Biochemist: The target is a DUF3489 domain-containing protein from Hyphomicrobiales.

Target sequence: MPKFTRHQSKTKSLSRKSGGPSLTKTDGLLKLLARPGGATIDELAKAAGWQLHSVRGFLAGHVRKKLGLSLSSEKAPGSDRRYSIK

Starting antibody Fv, numbered sequentially along each chain: VH: QVQLVQSGAEVKKPGASVKVSCKASGYTSTVYRMHWVRQAPGQGLEWMGETLAILDKITYNEKFKGKATMTRDTSTSTAYMELSSLRSEDTAVYYCTIIYLSYTYEQYWGQGTLVTVSS VL: DIVMTQTPLSLSVTPGQPASISCRSSQSFVDSNGNTFLEWYLQKPGQSPKLLIYKVSNRASGVPDRFSGSGSGTGFTLKISRVEAEDVGVYYCFQSGYSSGTFGGGTKLEIK

Predicted starting complex, target first:
Amino acid sequence: MPKFTRHQSKTKSLSRKSGGPSLTKTDGLLKLLARPGGATIDELAKAAGWQLHSVRGFLAGHVRKKLGLSLSSEKAPGSDRRYSIK
Amino acid sequence: QVQLVQSGAEVKKPGASVKVSCKASGYTSTVYRMHWVRQAPGQGLEWMGETLAILDKITYNEKFKGKATMTRDTSTSTAYMELSSLRSEDTAVYYCTIIYLSYTYEQYWGQGTLVTVSS
Amino acid sequence: DIVMTQTPLSLSVTPGQPASISCRSSQSFVDSNGNTFLEWYLQKPGQSPKLLIYKVSNRASGVPDRFSGSGSGTGFTLKISRVEAEDVGVYYCFQSGYSSGTFGGGTKLEIK
Repeated sequence: MPKFTRHQSKTKSLSRKSGGPSLTKTDGLLKLLARPGGATIDELAKAAGWQLHSVRGFLAGHVRKKLGLSLSSEKAPGSDRRYSIK
Repeated sequence: QVQLVQSGAEVKKPGASVKVSCKASGYTSTVYRMHWVRQAPGQGLEWMGETLAILDKITYNEKFKGKATMTRDTSTSTAYMELSSLRSEDTAVYYCTIIYLSYTYEQYWGQGTLVTVSS
Repeated sequence: DIVMTQTPLSLSVTPGQPASISCRSSQSFVDSNGNTFLEWYLQKPGQSPKLLIYKVSNRASGVPDRFSGSGSGTGFTLKISRVEAEDVGVYYCFQSGYSSGTFGGGTKLEIK
């Protein structure tokens, strides 16, 4: 009884960590941005282990430019600015 | 190694429905964008719609609104595309393709599912 | 809806010679961030399509540097500096602009 399986291009495991953004950290930040209420820069920085400027670079470069996702932000009085993807 | 494996070929009569599955394996990320694309025999590629999985956001090509329904089951890493009220013009190979939203722009395609609609 | 028009519909190329495929859109699809999500795909005989170029000019992983993309506005070009036998197939441009995606009609490349 024959089976049909088309082979795909081989790729590396996505679990390895390295300098700069990793797939695991990138997924984590995107999940935080996707949740209800989004995330603050400080929350994103803490989650990634990054400096604040690196988080801002990720939002501008990766989220907006590379992925083309809609990034919004809101600031309630007395609260830190929260970022969300839509 | 990432693989998208689609369900097997289907033969349907006009008016029936079909549900094509697309199962992802060999990766740990659930943060992706998925497209569904069809190709009628001897014809070009036609975009049917996309799912932005991280937001549960589905965008249909207007031509397929009401015809196609895209769903997914995250527990099994499987996406589905259901076509209703099938006509002979729906005879095509249906592809799923996934784009990870990670640092590296990597895209993977399923092998295609032939759906044949004939009386 | 954005219409993507490819030319030529087919071409036959001697191995080692260059090839150029054009894709024209009915309107601009530059997004609010200035991105142009224009992609090129190759579908070899009997295979699923594969991504060659993303965002106008970036080669996908594993794509030889003899492939290059260019363009802006409504006009885009895929060039192959030296066609090889494994380049046979149908080439498609694709835009995934604001909210909807559109493939071009395809360009069949053959070896003569």

Structural biologist: All structures and outcomes here are computed, with each effect judged from a modelled interface and nothing measured in a lab.

Biochemist: What does heavy Leu52Met/Ile54Pro do in CDR-H2?

Structural biologist: Predicted affinity falls. Heavy Ile54 originally rests against target Leu30, Lys31 and Ala34, while heavy Leu52 only grazes target Leu69. The variant cannot be placed reliably. Proline may strip away helix contact or bend the loop, but the two mutations cannot be separated.

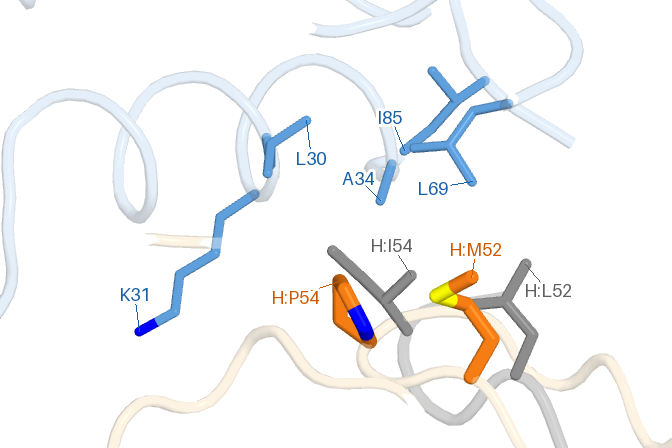
Heavy Leu52Met/Ile54Pro near target Leu30, Lys31, Ala34, Leu69 and Ile85, with old side chains gray, new ones orange and target residues blue. These views use one predicted model apiece and draw its polar contacts as dashes; a bond that most other predictions lack is treated as absent in the text.

Biochemist: And heavy Thr104Asp, in CDR-H3?

Structural biologist: Predicted binding is essentially unchanged. The threonine brushes target Lys66, and aspartate forms a salt bridge with it, but heavy Ser102 loses contact with target Leu23. That loss, or the cost of desolvating the charges, may cancel the gain. The starting design remains the running best.

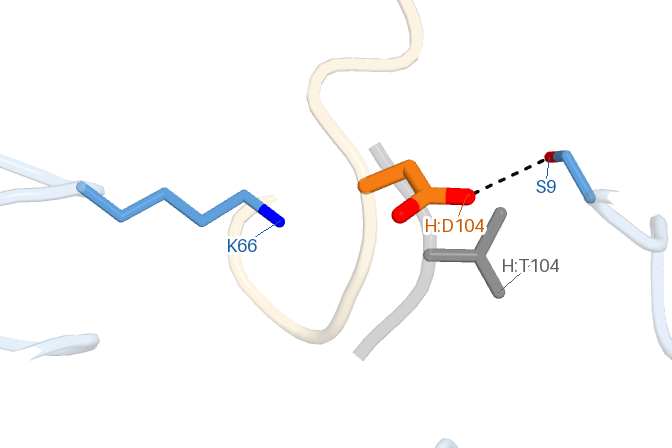
Heavy Thr104Asp with target Ser9 and Lys66.

Biochemist: What about light Asn33Leu/Lys55Arg, in CDR-L1 and CDR-L2?

Structural biologist: The modelled interface deteriorates sharply, and no dependable pose emerges. Light Asn33 and Lys55 normally hydrogen-bond to the backbone of target Arg64 and Lys65, respectively. Leucine's side chain cannot make such a bond, and arginine has a different reach from lysine, so either could contribute.

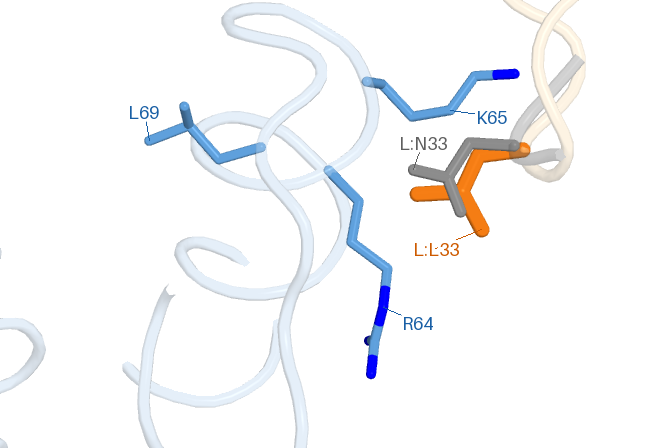
Light Asn33Leu, laid onto the earlier pose, with target Arg64, Lys65 and Leu69.

Biochemist: How does light Lys55Asp fare?

Structural biologist: It is predicted to weaken binding, and its placement is uncertain. An acid might seem suited to this lysine-rich patch, but the original partner is the backbone of target Lys65. Aspartate is shorter and cannot donate a hydrogen bond to a carbonyl, which probably matters more.

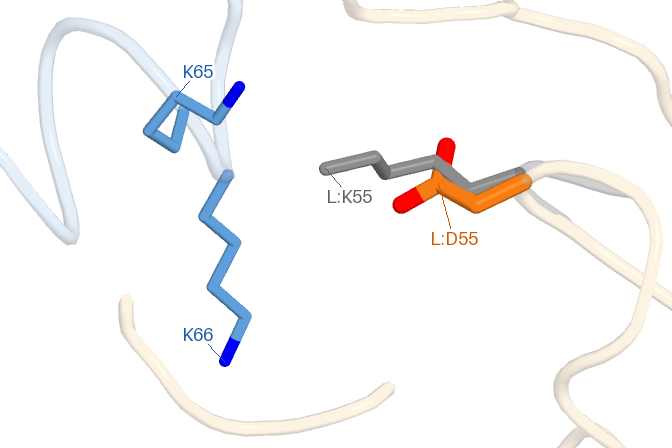
Light Lys55Asp, laid onto the earlier pose, with target Lys65 and Lys66.

Biochemist: And light Asn35Asp, in CDR-L1?

Structural biologist: Predicted affinity falls steeply. Light Asn35 lies against target Lys65 and hydrogen-bonds to the backbone of both Arg64 and Lys65. The variant has no trustworthy pose, but since the shape hardly changes, I suspect a negative charge is poorly tolerated beside those carbonyls.

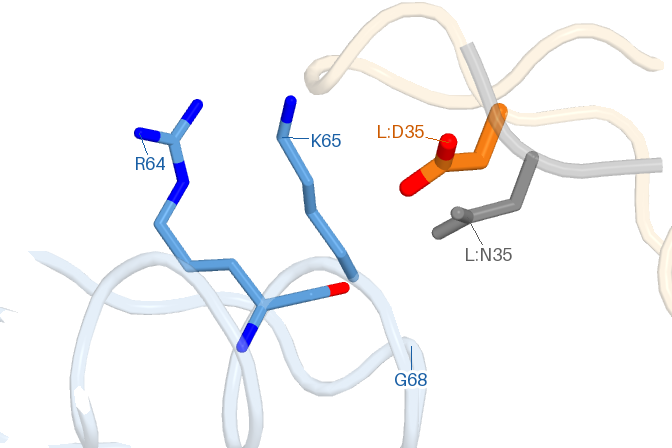
Light Asn35Asp with target Arg64, Lys65 and Gly68.

Biochemist: What happens with heavy Leu55Phe, in CDR-H2?

Structural biologist: It is predicted to bind worse. Like leucine, the ring touches target Ala34, Ile85 and Lys86, but the binder shifts. Heavy Thr30 and Ser102 gain hydrogen bonds to the target helix, while Ser102 leaves target Leu23 and light Asn35 loses its bond to target Lys65. The extra bulk may unsettle the wider fit.

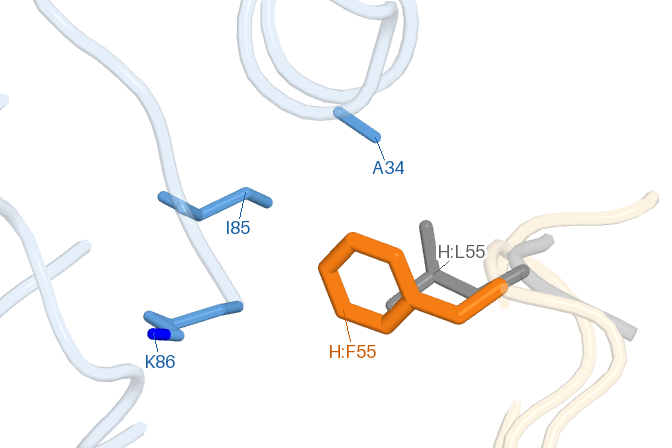
Heavy Leu55Phe with target Ala34, Ile85 and Lys86, the old binder laid onto the new pose.

Biochemist: What does light Asn35Trp give?

Structural biologist: A large drop in predicted affinity, with no convincing placement. The amide that bonds to the backbone of target Arg64 and Lys65 gives way to a bulky double ring, which may be hard to accommodate in this pose.

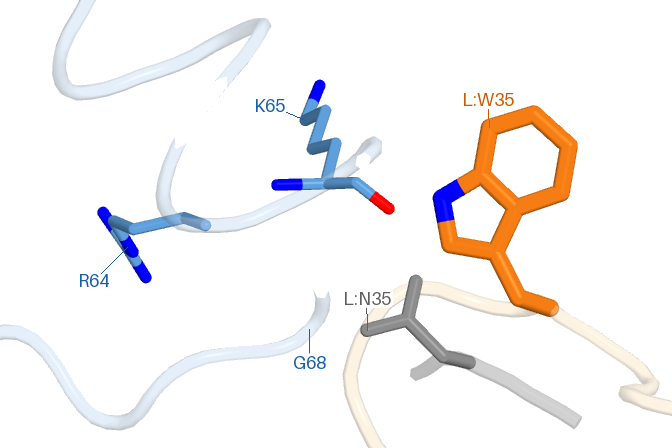
Light Asn35Trp with target Arg64, Lys65 and Gly68.

Biochemist: And light Asn33Lys?

Structural biologist: The modelled interface deteriorates. Lysine still touches target Arg64, but the hydrogen bonds to Arg64 and Lys65 disappear. As the binder moves, heavy Leu52 gains contact with target Leu69 and heavy Ser102 loses target Leu23. The missing bonds and a positive charge beside arginine are plausible causes.

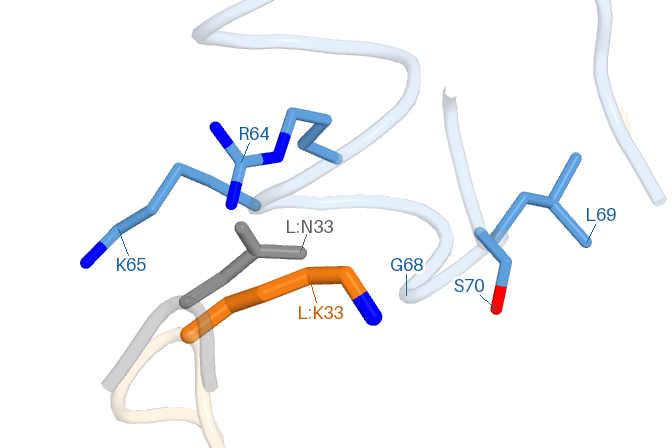
Light Asn33Lys with target Arg64, Lys65, Gly68, Leu69 and Ser70.

Biochemist: What about heavy Tyr105Ser, in CDR-H3?

Structural biologist: This is predicted to weaken binding, and the pose becomes doubtful. The tyrosine only skims target Lys66, so its contacts explain little. The ring might help support the loop.

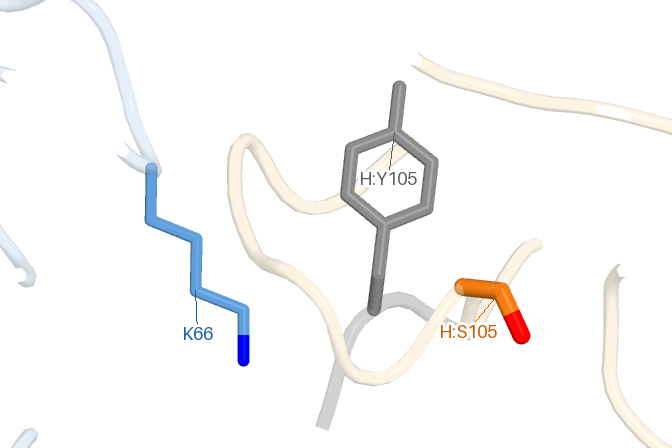
Heavy Tyr105Ser, laid onto the earlier pose, with target Lys66.

Biochemist: How does heavy Leu55Arg compare?

Structural biologist: Predicted affinity falls. Arginine keeps the contacts with target Ala34, Ile85 and Lys86 and adds a hydrogen bond to the Ile85 backbone, while a shift brings heavy Leu52 against target Leu69. Those gains do not explain the decline. Taken with phenylalanine, it suggests this spot prefers a modest aliphatic side chain.

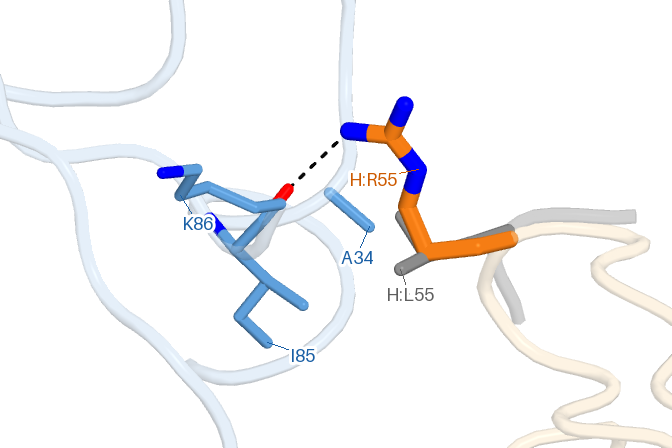
Heavy Leu55Arg with target Ala34, Ile85 and Lys86.

Biochemist: And heavy Ala53Ser, in CDR-H2?

Structural biologist: The modelled interface improves, making this the running best. Neither side chain touches the target consistently. The pose adjusts so that target Lys31 gains a hydrogen bond from heavy Thr30 and loses contact with heavy Ile54. The effect is presumably indirect, perhaps through loop shape.

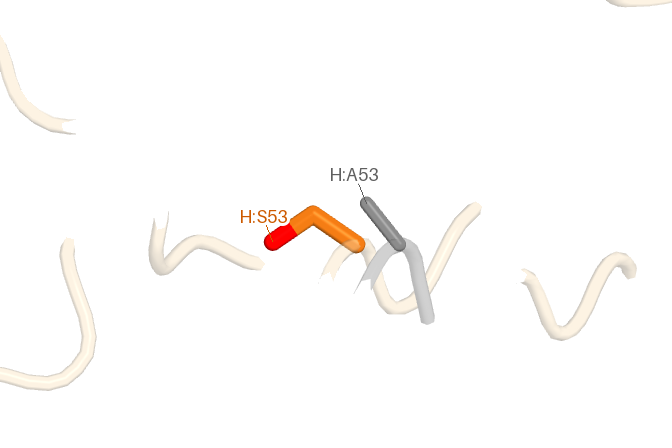
Close-up of heavy Ala53Ser, with no target residue near enough to draw.

Biochemist: On that background, what does light Gly101Ala do in CDR-L3?

Structural biologist: It is predicted to strengthen binding and is carried forward. This position also makes no lasting target contact, but the binder resettles. Heavy Thr104 now lies against target Lys66 and Leu67, and heavy Tyr105 bonds to the Lys66 backbone, though heavy Thr30 lets go of target Lys31. Alanine may stiffen its loop and help seat the neighbouring CDR-H3.

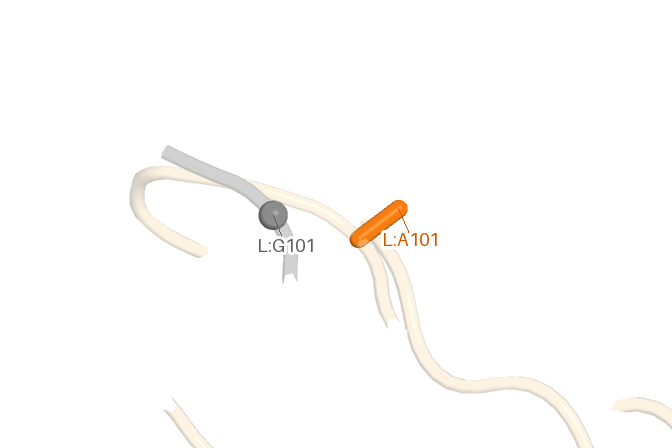
Close-up of light Gly101Ala, with no target residue near enough to draw.

Biochemist: What about adding heavy Ile99Val/Thr104Pro, in CDR-H3?

Structural biologist: Predicted affinity rises, and the pair joins the running best. Heavy position 99 has no consistent target contact before or after. Proline keeps threonine's contacts with target Lys66 and Leu67 and adds His62. With the pose shifted, heavy Ser102 and Tyr103 reach target Thr24, heavy Thr30 regains its bond, and heavy Tyr105 loses its own. Proline could be bracing the loop, but neither mutation can take sole credit.

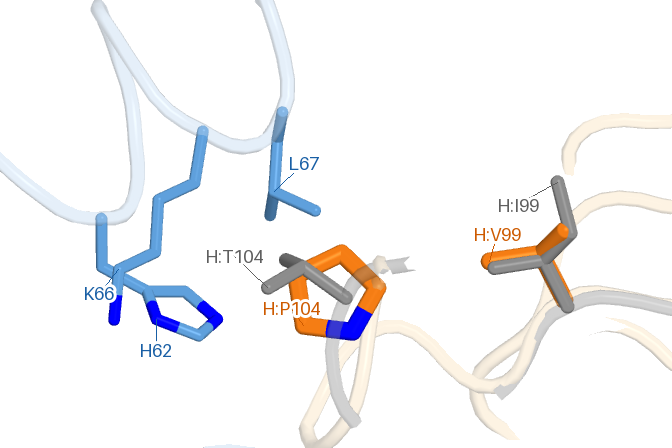
Heavy Ile99Val/Thr104Pro with target His62, Lys66 and Leu67, the old binder laid onto the new pose.

Biochemist: And light Asn33Asp?

Structural biologist: Predicted affinity holds about level, so the running best keeps asparagine. Its side chain now bonds to the backbone of target Arg64 and Leu69. Aspartate trades those bonds for a salt bridge with Arg64 and, despite a shift, keeps the main-chain bond to target Lys65. The exchange looks roughly even.

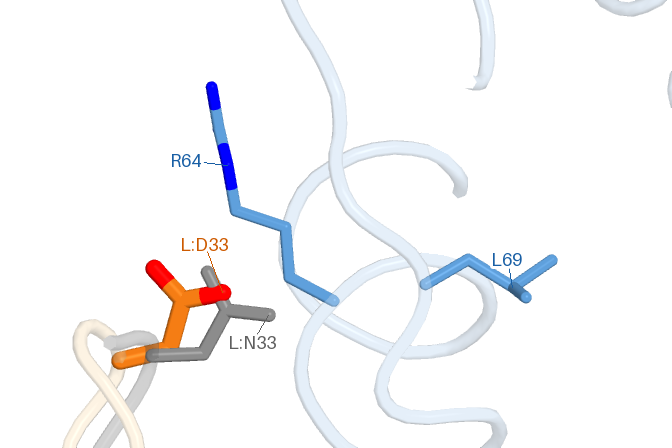
Light Asn33Asp with target Arg64 and Leu69, the old binder laid onto the new pose.

Biochemist: What does light Asn35Tyr do?

Structural biologist: The modelled interface is about as good as before, and the mutation is not kept. Tyrosine gives up the bond to the target Arg64 backbone but lies along Arg64 and Lys65. The binder moves, with light Phe37 gaining target Leu67 and light Asn33 losing its bonds to target Arg64 and Leu69. Packing seems to compensate, so a ring can fit here, although tryptophan was tested on a different background.

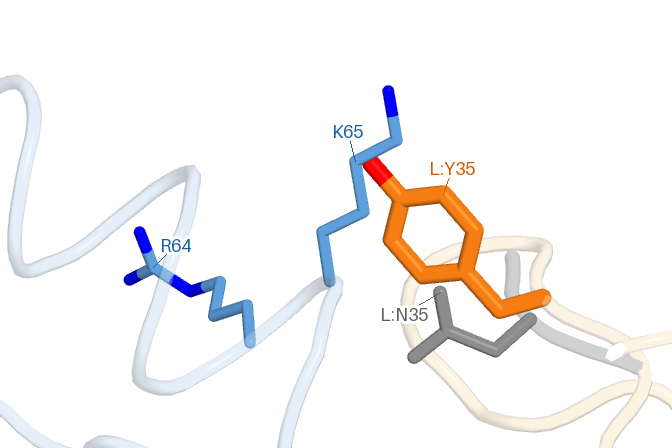
Light Asn35Tyr with target Arg64 and Lys65, the old binder laid onto the new pose.

Biochemist: Which design is best overall?

Structural biologist: The one with heavy Ala53Ser/Ile99Val/Thr104Pro and light Gly101Ala. It is predicted to bind far better than the start, with a confidently modelled interface.

Its sequence: VH: QVQLVQSGAEVKKPGASVKVSCKASGYTSTVYRMHWVRQAPGQGLEWMGETLSILDKITYNEKFKGKATMTRDTSTSTAYMELSSLRSEDTAVYYCTIVYLSYPYEQYWGQGTLVTVSS VL: DIVMTQTPLSLSVTPGQPASISCRSSQSFVDSNGNTFLEWYLQKPGQSPKLLIYKVSNRASGVPDRFSGSGSGTGFTLKISRVEAEDVGVYYCFQSGYSSATFGGGTKLEIK

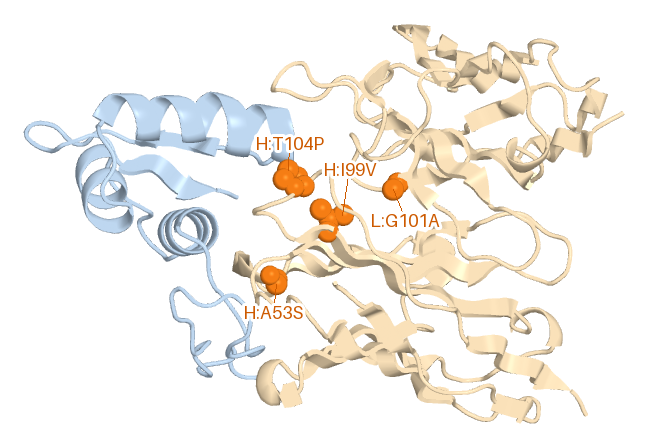
The whole final complex, target pale blue and binder pale orange, with side chains that differ from the start as orange spheres.

Biochemist: So what does this target want from a binder?

Structural biologist: The predictions favor aliphatic side chains at heavy Val31, Ile54 and Leu55, covering target Leu30, Ala34 and Ile85, with small hydroxyl residues at heavy Ser29, Thr30 and Ser102 bonding to target Thr24, Asp27 and Lys31. Heavy Leu101, Pro104 and Tyr105, with light Phe37, supply nonpolar surface around target His62, Lys66 and Leu67. Light Asn33, Asn35 and Lys55 provide hydrogen-bond donors for the exposed backbone at target Arg64, Lys65 and Leu69. Small changes away from direct contact, heavy Ser53 and light Ala101, are also favored.

The predictions argue against phenylalanine or arginine at heavy 55, serine at heavy 105, lysine at light 33, tryptophan at light 35, and aspartate at light 35 or 55. The pairs heavy Leu52Met/Ile54Pro and light Asn33Leu/Lys55Arg are also disfavored. Although the site is rich in basic residues, added salt bridges bring no clear predicted gain, and a snug fit with satisfied backbone groups appears to matter more.